The target was the addiction module toxin RelE from Lactobacillaceae.

Target sequence: MQVEFYERGCKPFFKKHRRQQNDVEAMIRAAITREVATGMTKVKLATKKRVAGQSIYEFRLNLGKLGSARLAFTVDQDHATVYFISSHFQKATFSHEFGQVVTEIERR

Starting minibinder: QAKARNMTLPEAQRKMKSIKKNEPEEMGRIIDAAIANEARGGSGLSPADREYLQEMFSVSLFLHEEARKAQ

Here is the predicted structure of the unmutated complex.
């Protein structure tokens, strides 16, 4: 399964964690592949809106001392795109911040 | 098991059940260890931790492919 990261939505998180970016990307890739393979049991819809005709799923990943990360992603067959990543401390504003990213993508 | 290509479907399903049960604790432990290793001037993931992520990925790909074949 191919997993891509949308730069605008993911860059702020990875800039805060540059030293761990490759490791975190590997962990996210493994977790998304696992969820797709097991029927998306640990995810929920992030929003009612769609991106490129795809539903957007959300789940939380434990990143130890970095905190929890919430990420929004889409899946199209064997291809997944992570559109947004935020830290655990931003969960109260996650839907608002992601809503702005979705609006920006839809203007294209 | 490091090679998903040698798995049977029941074996992969059992491995995935264990992976999903342990994943929250293991992910936190793996990244904390990588941070500590980098702070000492070493590389991030240990060989064992890299193998764990590789196993999760391999088992997941196997199950995904089997589900695709069933369609």

All structures and binding changes described here were predicted computationally rather than observed in experiments.

## Mutant M16H

In the binder's first helix, M16 lay against target R34 and T38. Its substitution by histidine was predicted to be damaging. No reliable complex emerged, perhaps because a polar ring could not follow these side chains as flexible methionine had.

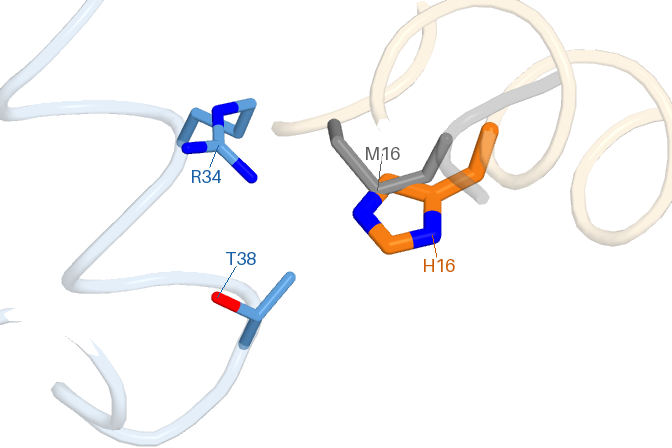
M16H beside target R34 and T38, with the old side chain gray, the new one orange and target residues blue. Only one of the repeated predictions is pictured each time, with dashes for its possible hydrogen bonds; a bond that most other predictions lack is treated as absent in the text.

## Mutant L45F

L45F enlarged a binder loop residue that rested on target D23. The change was predicted to be damaging. The binder's placement became uncertain, possibly because the rigid ring fitted poorly against the target helix.

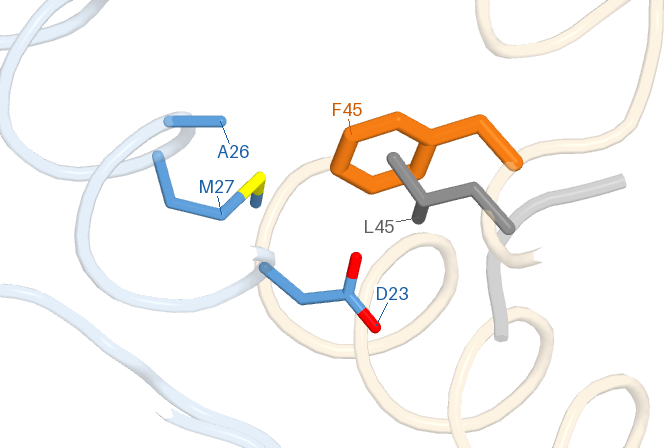
L45F with target D23, A26 and M27.

## Mutant I31W

Binder I31, in the first helix, sat among target Q20, M27, L63 and L66. Tryptophan here was predicted to be damaging. It gave no dependable binding mode, suggesting that this largely hydrophobic patch could not accommodate an indole.

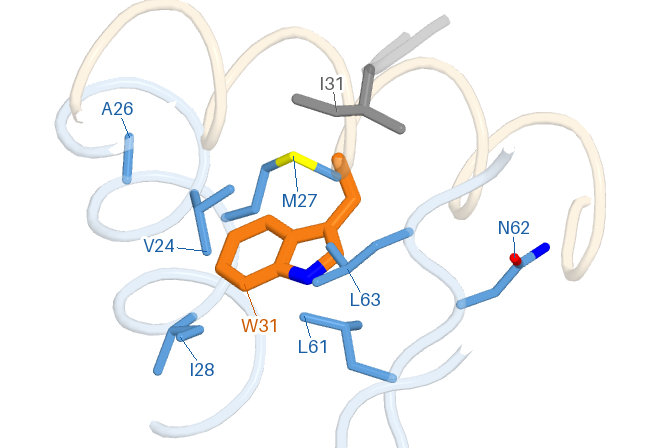
I31W overlaid on the parent's pose, near target V24, M27, L61 and L63.

## Mutant K20D/I31M

Two first-helix residues changed together. Binder K20 had touched target R34 and T38, paired with E35, and made hydrogen bonds to T38 and T41 and a backbone one to K42; binder I31 occupied the hydrophobic patch. The pair was predicted to be strongly advantageous, and this mutant became the parent.

D20 formed a salt bridge with target R34, M31 added target V24 to the isoleucine's contacts, and binder H64 reached target V36. An acid plausibly suited the basic surroundings, and unbranched methionine may have filled the patch better, but this comparison could not separate their contributions.

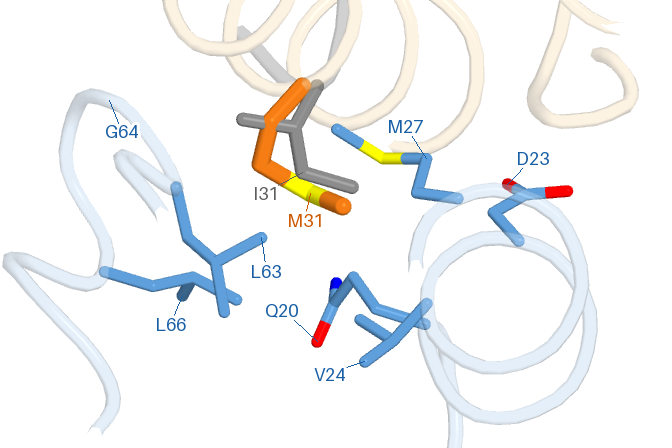
I31M among target Q20, V24, M27, L63 and L66.

## Mutant M27V

The binder's M27, in the first helix, contacted the target's M27 and L61. Shortening it to valine was predicted to be severely damaging. The complex was no longer well defined, probably because the short, branched side chain could not span this nonpolar surface.

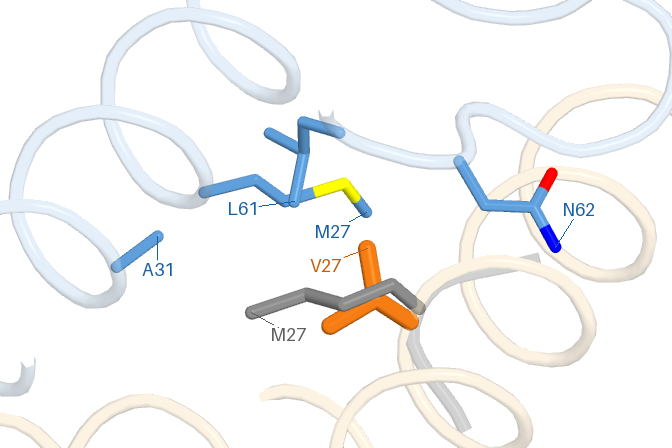
Binder M27V with target M27, A31, L61 and N62.

## Mutant G28Q

G28Q added a side chain where the first helix only grazed target N62, L63 and G64. It was predicted to be damaging. Although Q28 hydrogen-bonded to N62 and touched G64, binder P24 lost its backbone hydrogen bond to N62. The added bulk may have prevented a close approach.

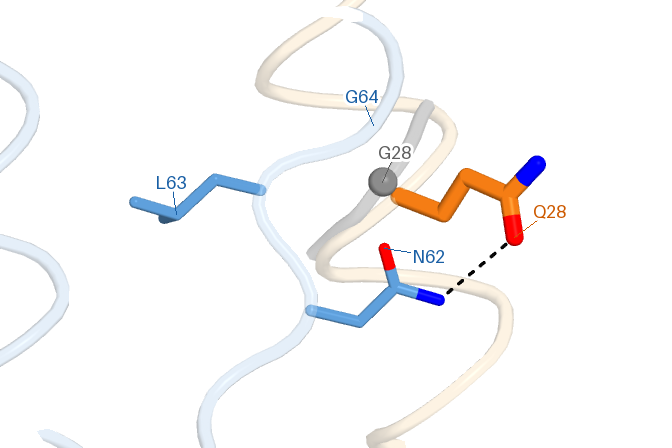
G28Q beside target N62, L63 and G64.

## Mutant E38H

Late in the first helix, binder E38 leaned on target R19, close to the like charge of target D23. Histidine was predicted to be tolerated, with no clear gain, and the parent was kept. H38 hydrogen-bonded to D23 and the R19 backbone. Relief of repulsion may have been offset by lost attraction to the arginine.

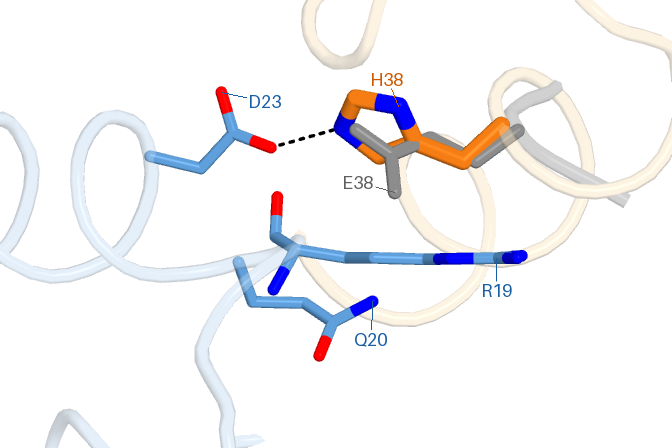
E38H with target R19, Q20 and D23.

## Mutant D20Y

D20Y replaced the binder aspartate that paired with target R34. The substitution was predicted to be highly damaging. No trustworthy arrangement was found, consistent with loss of the charge pair, although tyrosine's size may also have mattered.

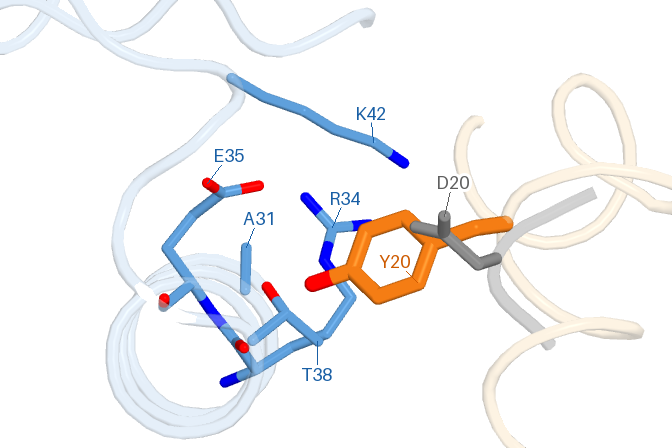
D20Y superimposed on the parent's pose, near target R34, E35, T38 and K42.

## Mutant F57E

In the parent's second helix, F57 touched target T33. Glutamate was predicted to be advantageous and was carried forward. E57 lay against target R29 and T33, and binder L53 gained contact with target A30, although binder H64 and R68 lost their polar links to target D78. A slimmer side chain may have let the helix settle more favorably.

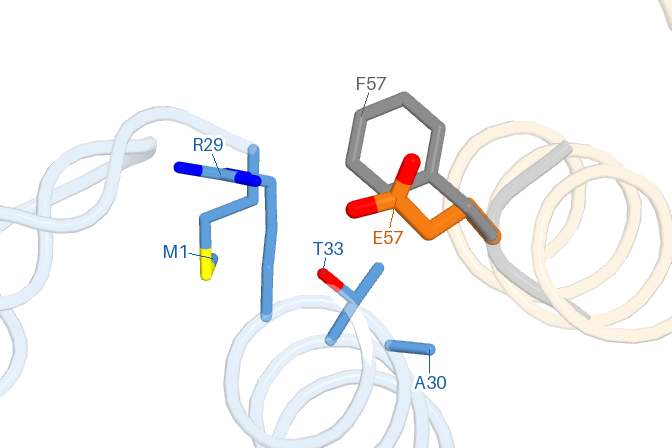
F57E with target M1, R29, A30 and T33.

## Mutant G28T

Threonine was placed at binder G28, which skimmed target N62, L63 and G64. This mutant was predicted to be damaging. T28 made little contact, while binder P24 lost its backbone bond to target N62, and binder M27 and I30 parted from target L61 and M27, respectively. As with glutamine, a side chain seemed to hold the helix away.

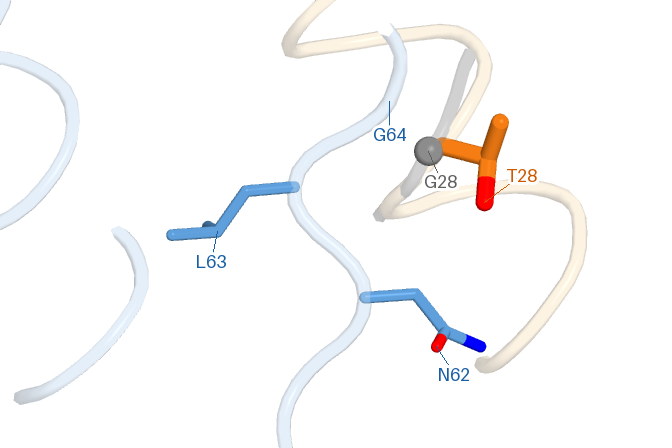
G28T beside target N62, L63 and G64.

## Mutant H64I

H64I altered a second-helix residue that now touched only target A37. Predicted to be advantageous, it was incorporated into the parent. I64 covered both target V36 and A37, and binder R68 regained its salt bridge with target D78. These small nonpolar residues probably favored an aliphatic partner.

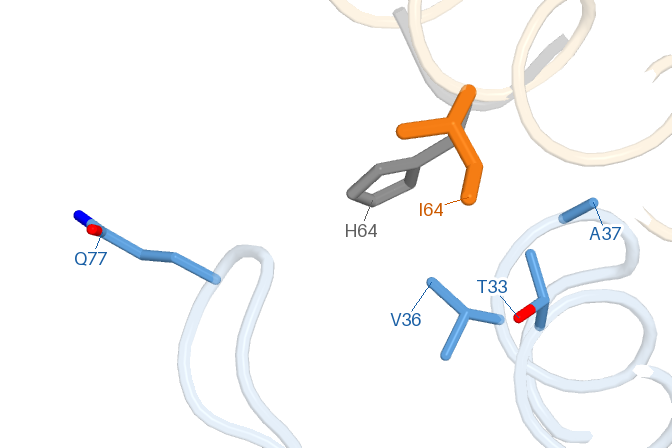
H64I with target T33, V36, A37 and Q77.

## Mutant D20K/E57M

In this parent, binder D20 formed salt bridges with target R34 and K42 and a backbone hydrogen bond to K42. Binder E57 touched target R29 and T33 and hydrogen-bonded to the backbone of target M1. Substituting lysine and methionine was predicted to be severely damaging. The binder could not be placed reliably; charge reversal was a plausible cause, though neither substitution was isolated here.

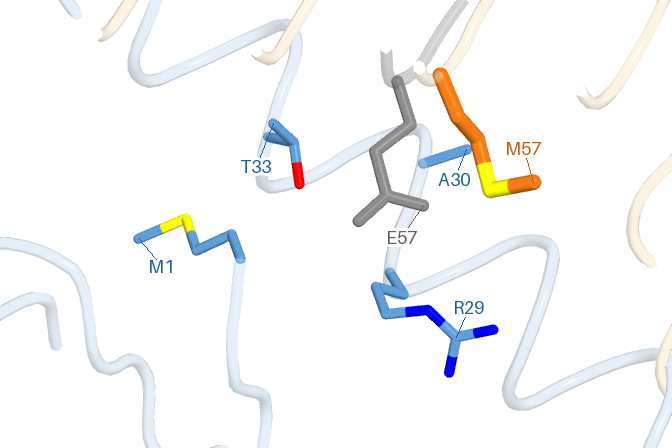
E57M overlaid on the parent's pose, with target M1, R29, A30 and T33.

## Mutant D20K/L45M

Lysine again replaced binder D20, the partner of target R34 and K42, while methionine replaced loop residue L45, which lay on target D23. The combination was predicted to be highly damaging. It also lacked a convincing bound structure, casting suspicion on the shared lysine without clearing L45M.

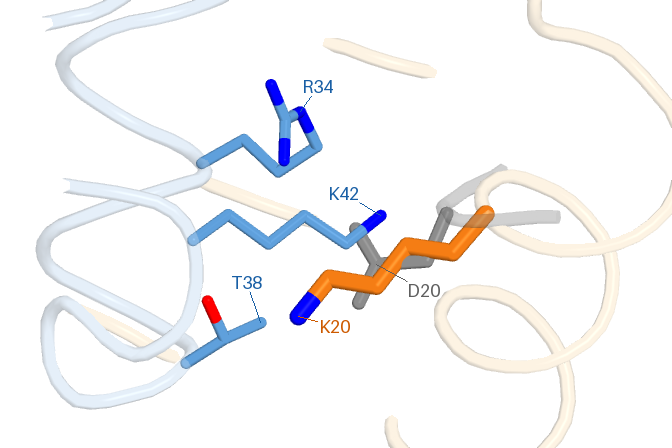
D20K superimposed on the parent's pose, with target R34, T38 and K42.

## Mutant L53V/E55F

Both substitutions fell in the second helix, where L53 nestled against target A26, M27 and A30, and E55 had no persistent target contact. Together they were predicted to be strongly damaging. The binding mode was unresolved. Valine may have left a gap, or an exposed phenylalanine may have been unfavorable.

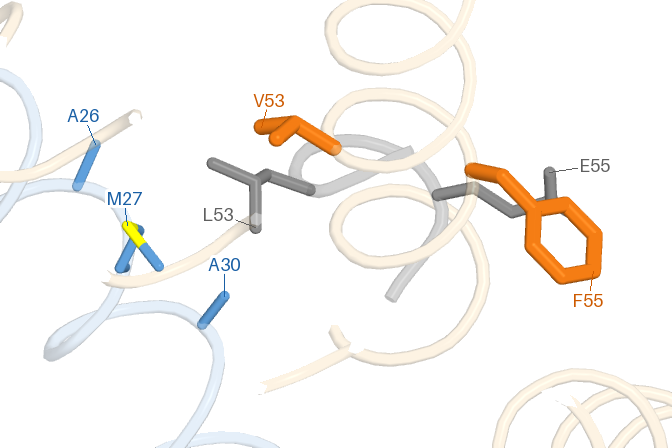
L53V/E55F overlaid on the parent's pose, with target A26, M27 and A30.

## Mutant D32N

Binder D32, in the first helix, touched target G64 and K65 and hydrogen-bonded to the K65 backbone. Asparagine was predicted to be tolerated, leaving binding essentially unchanged, and was not retained. The same contacts persisted, suggesting that shape and hydrogen bonding mattered more than charge.

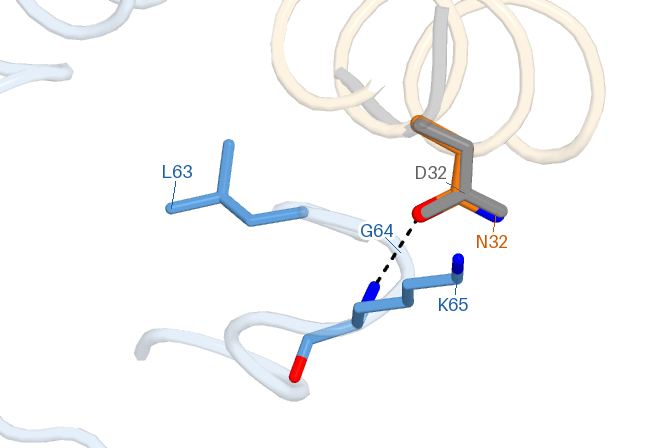
D32N beside target L63, G64 and K65.

## Mutant E57W

E57W put tryptophan where the binder met target R29, T33 and the M1 backbone. It was predicted to be severely damaging. W57 still touched R29 and T33 but lacked the M1 hydrogen bond. Binder D20 also lost its backbone bond to target K42, and binder L53 its contact with target A26, as though the large ring had shifted both helices.

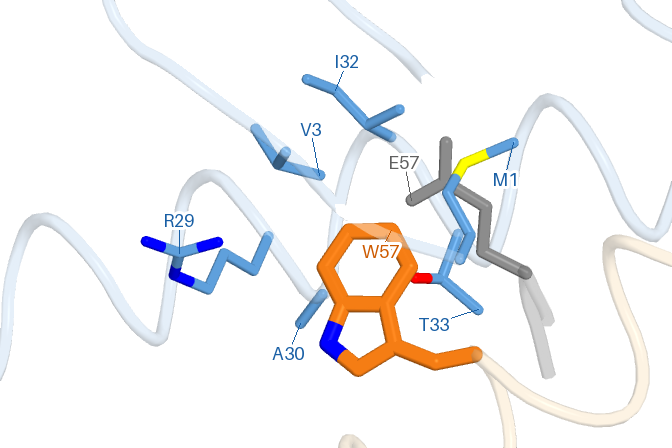
E57W with the parent overlaid on the new pose, near target M1, R29, A30 and T33.

## Mutant E57I

The same glutamate, bordering target M1, R29 and T33, was changed to isoleucine. This was predicted to be tolerated, with no appreciable difference, so the parent stood. I57 contacted target R29 and A30 without bonding to M1. Moderate size therefore appeared more important than charge or that hydrogen bond.

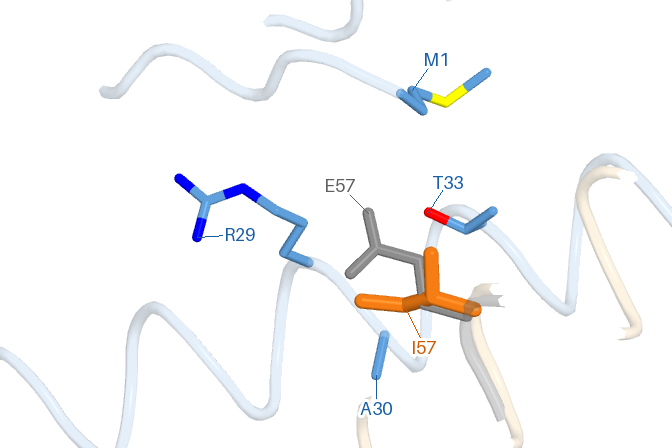
E57I with target M1, R29, A30 and T33.

## Mutant D20K

D20K alone reversed the binder charge facing target R34 and K42. It was predicted to be highly damaging. The binder adopted a different pose, in which K20 merely brushed target T38 and T41. Lysine thus sufficed for a large loss in this parent, probably by replacing two salt bridges with repulsion.

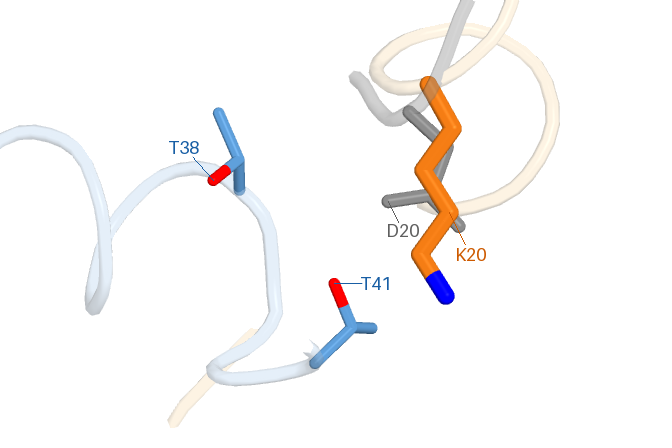
D20K with the parent superimposed on the new pose, beside target T38 and T41.

## The best design and the target's preferences

The best design carried K20D/I31M/F57E/H64I, a combination predicted to be strongly advantageous over the starting minibinder, with a confidently modelled interface.

Final sequence: QAKARNMTLPEAQRKMKSIDKNEPEEMGRIMDAAIANEARGGSGLSPADREYLQEMESVSLFLIEEARKAQ

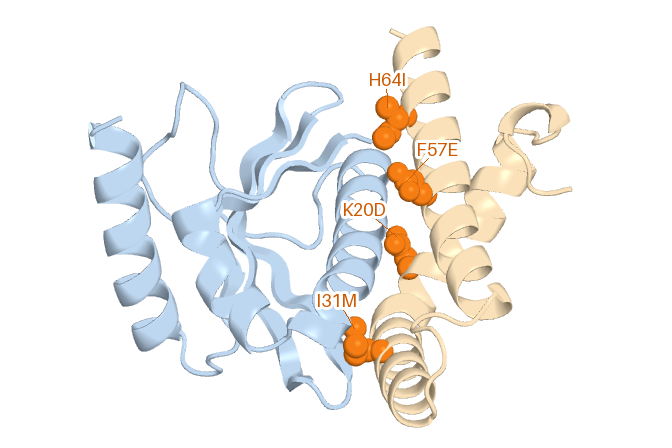
The final complex, with the target pale blue, the binder pale orange and side chains differing from the start as orange spheres.

The predictions favored a hydrophobic center bordered by polar contacts. At the center, they preferred methionine at binder positions 27 and 31, against target V24, M27, L61, L63 and L66, and leucine at 53, against target A26, M27 and A30, although I31M and L53V were never tested alone. They also favored methionine at binder position 16, leucine at 45, isoleucine at 64 against target V36 and A37, and glycine at 28, where the helix passed target N62 to G64.

The clearest polar preference was for aspartate at binder position 20, facing target R34 and K42. Other binder sites were more permissive: position 57 accepted glutamate or isoleucine, 32 aspartate or asparagine, and 38 glutamate or histidine. The predictions argued against lysine or tyrosine at 20, histidine at 16, valine at 27, added bulk at 28, and large aromatic rings at 31, 45 and 57.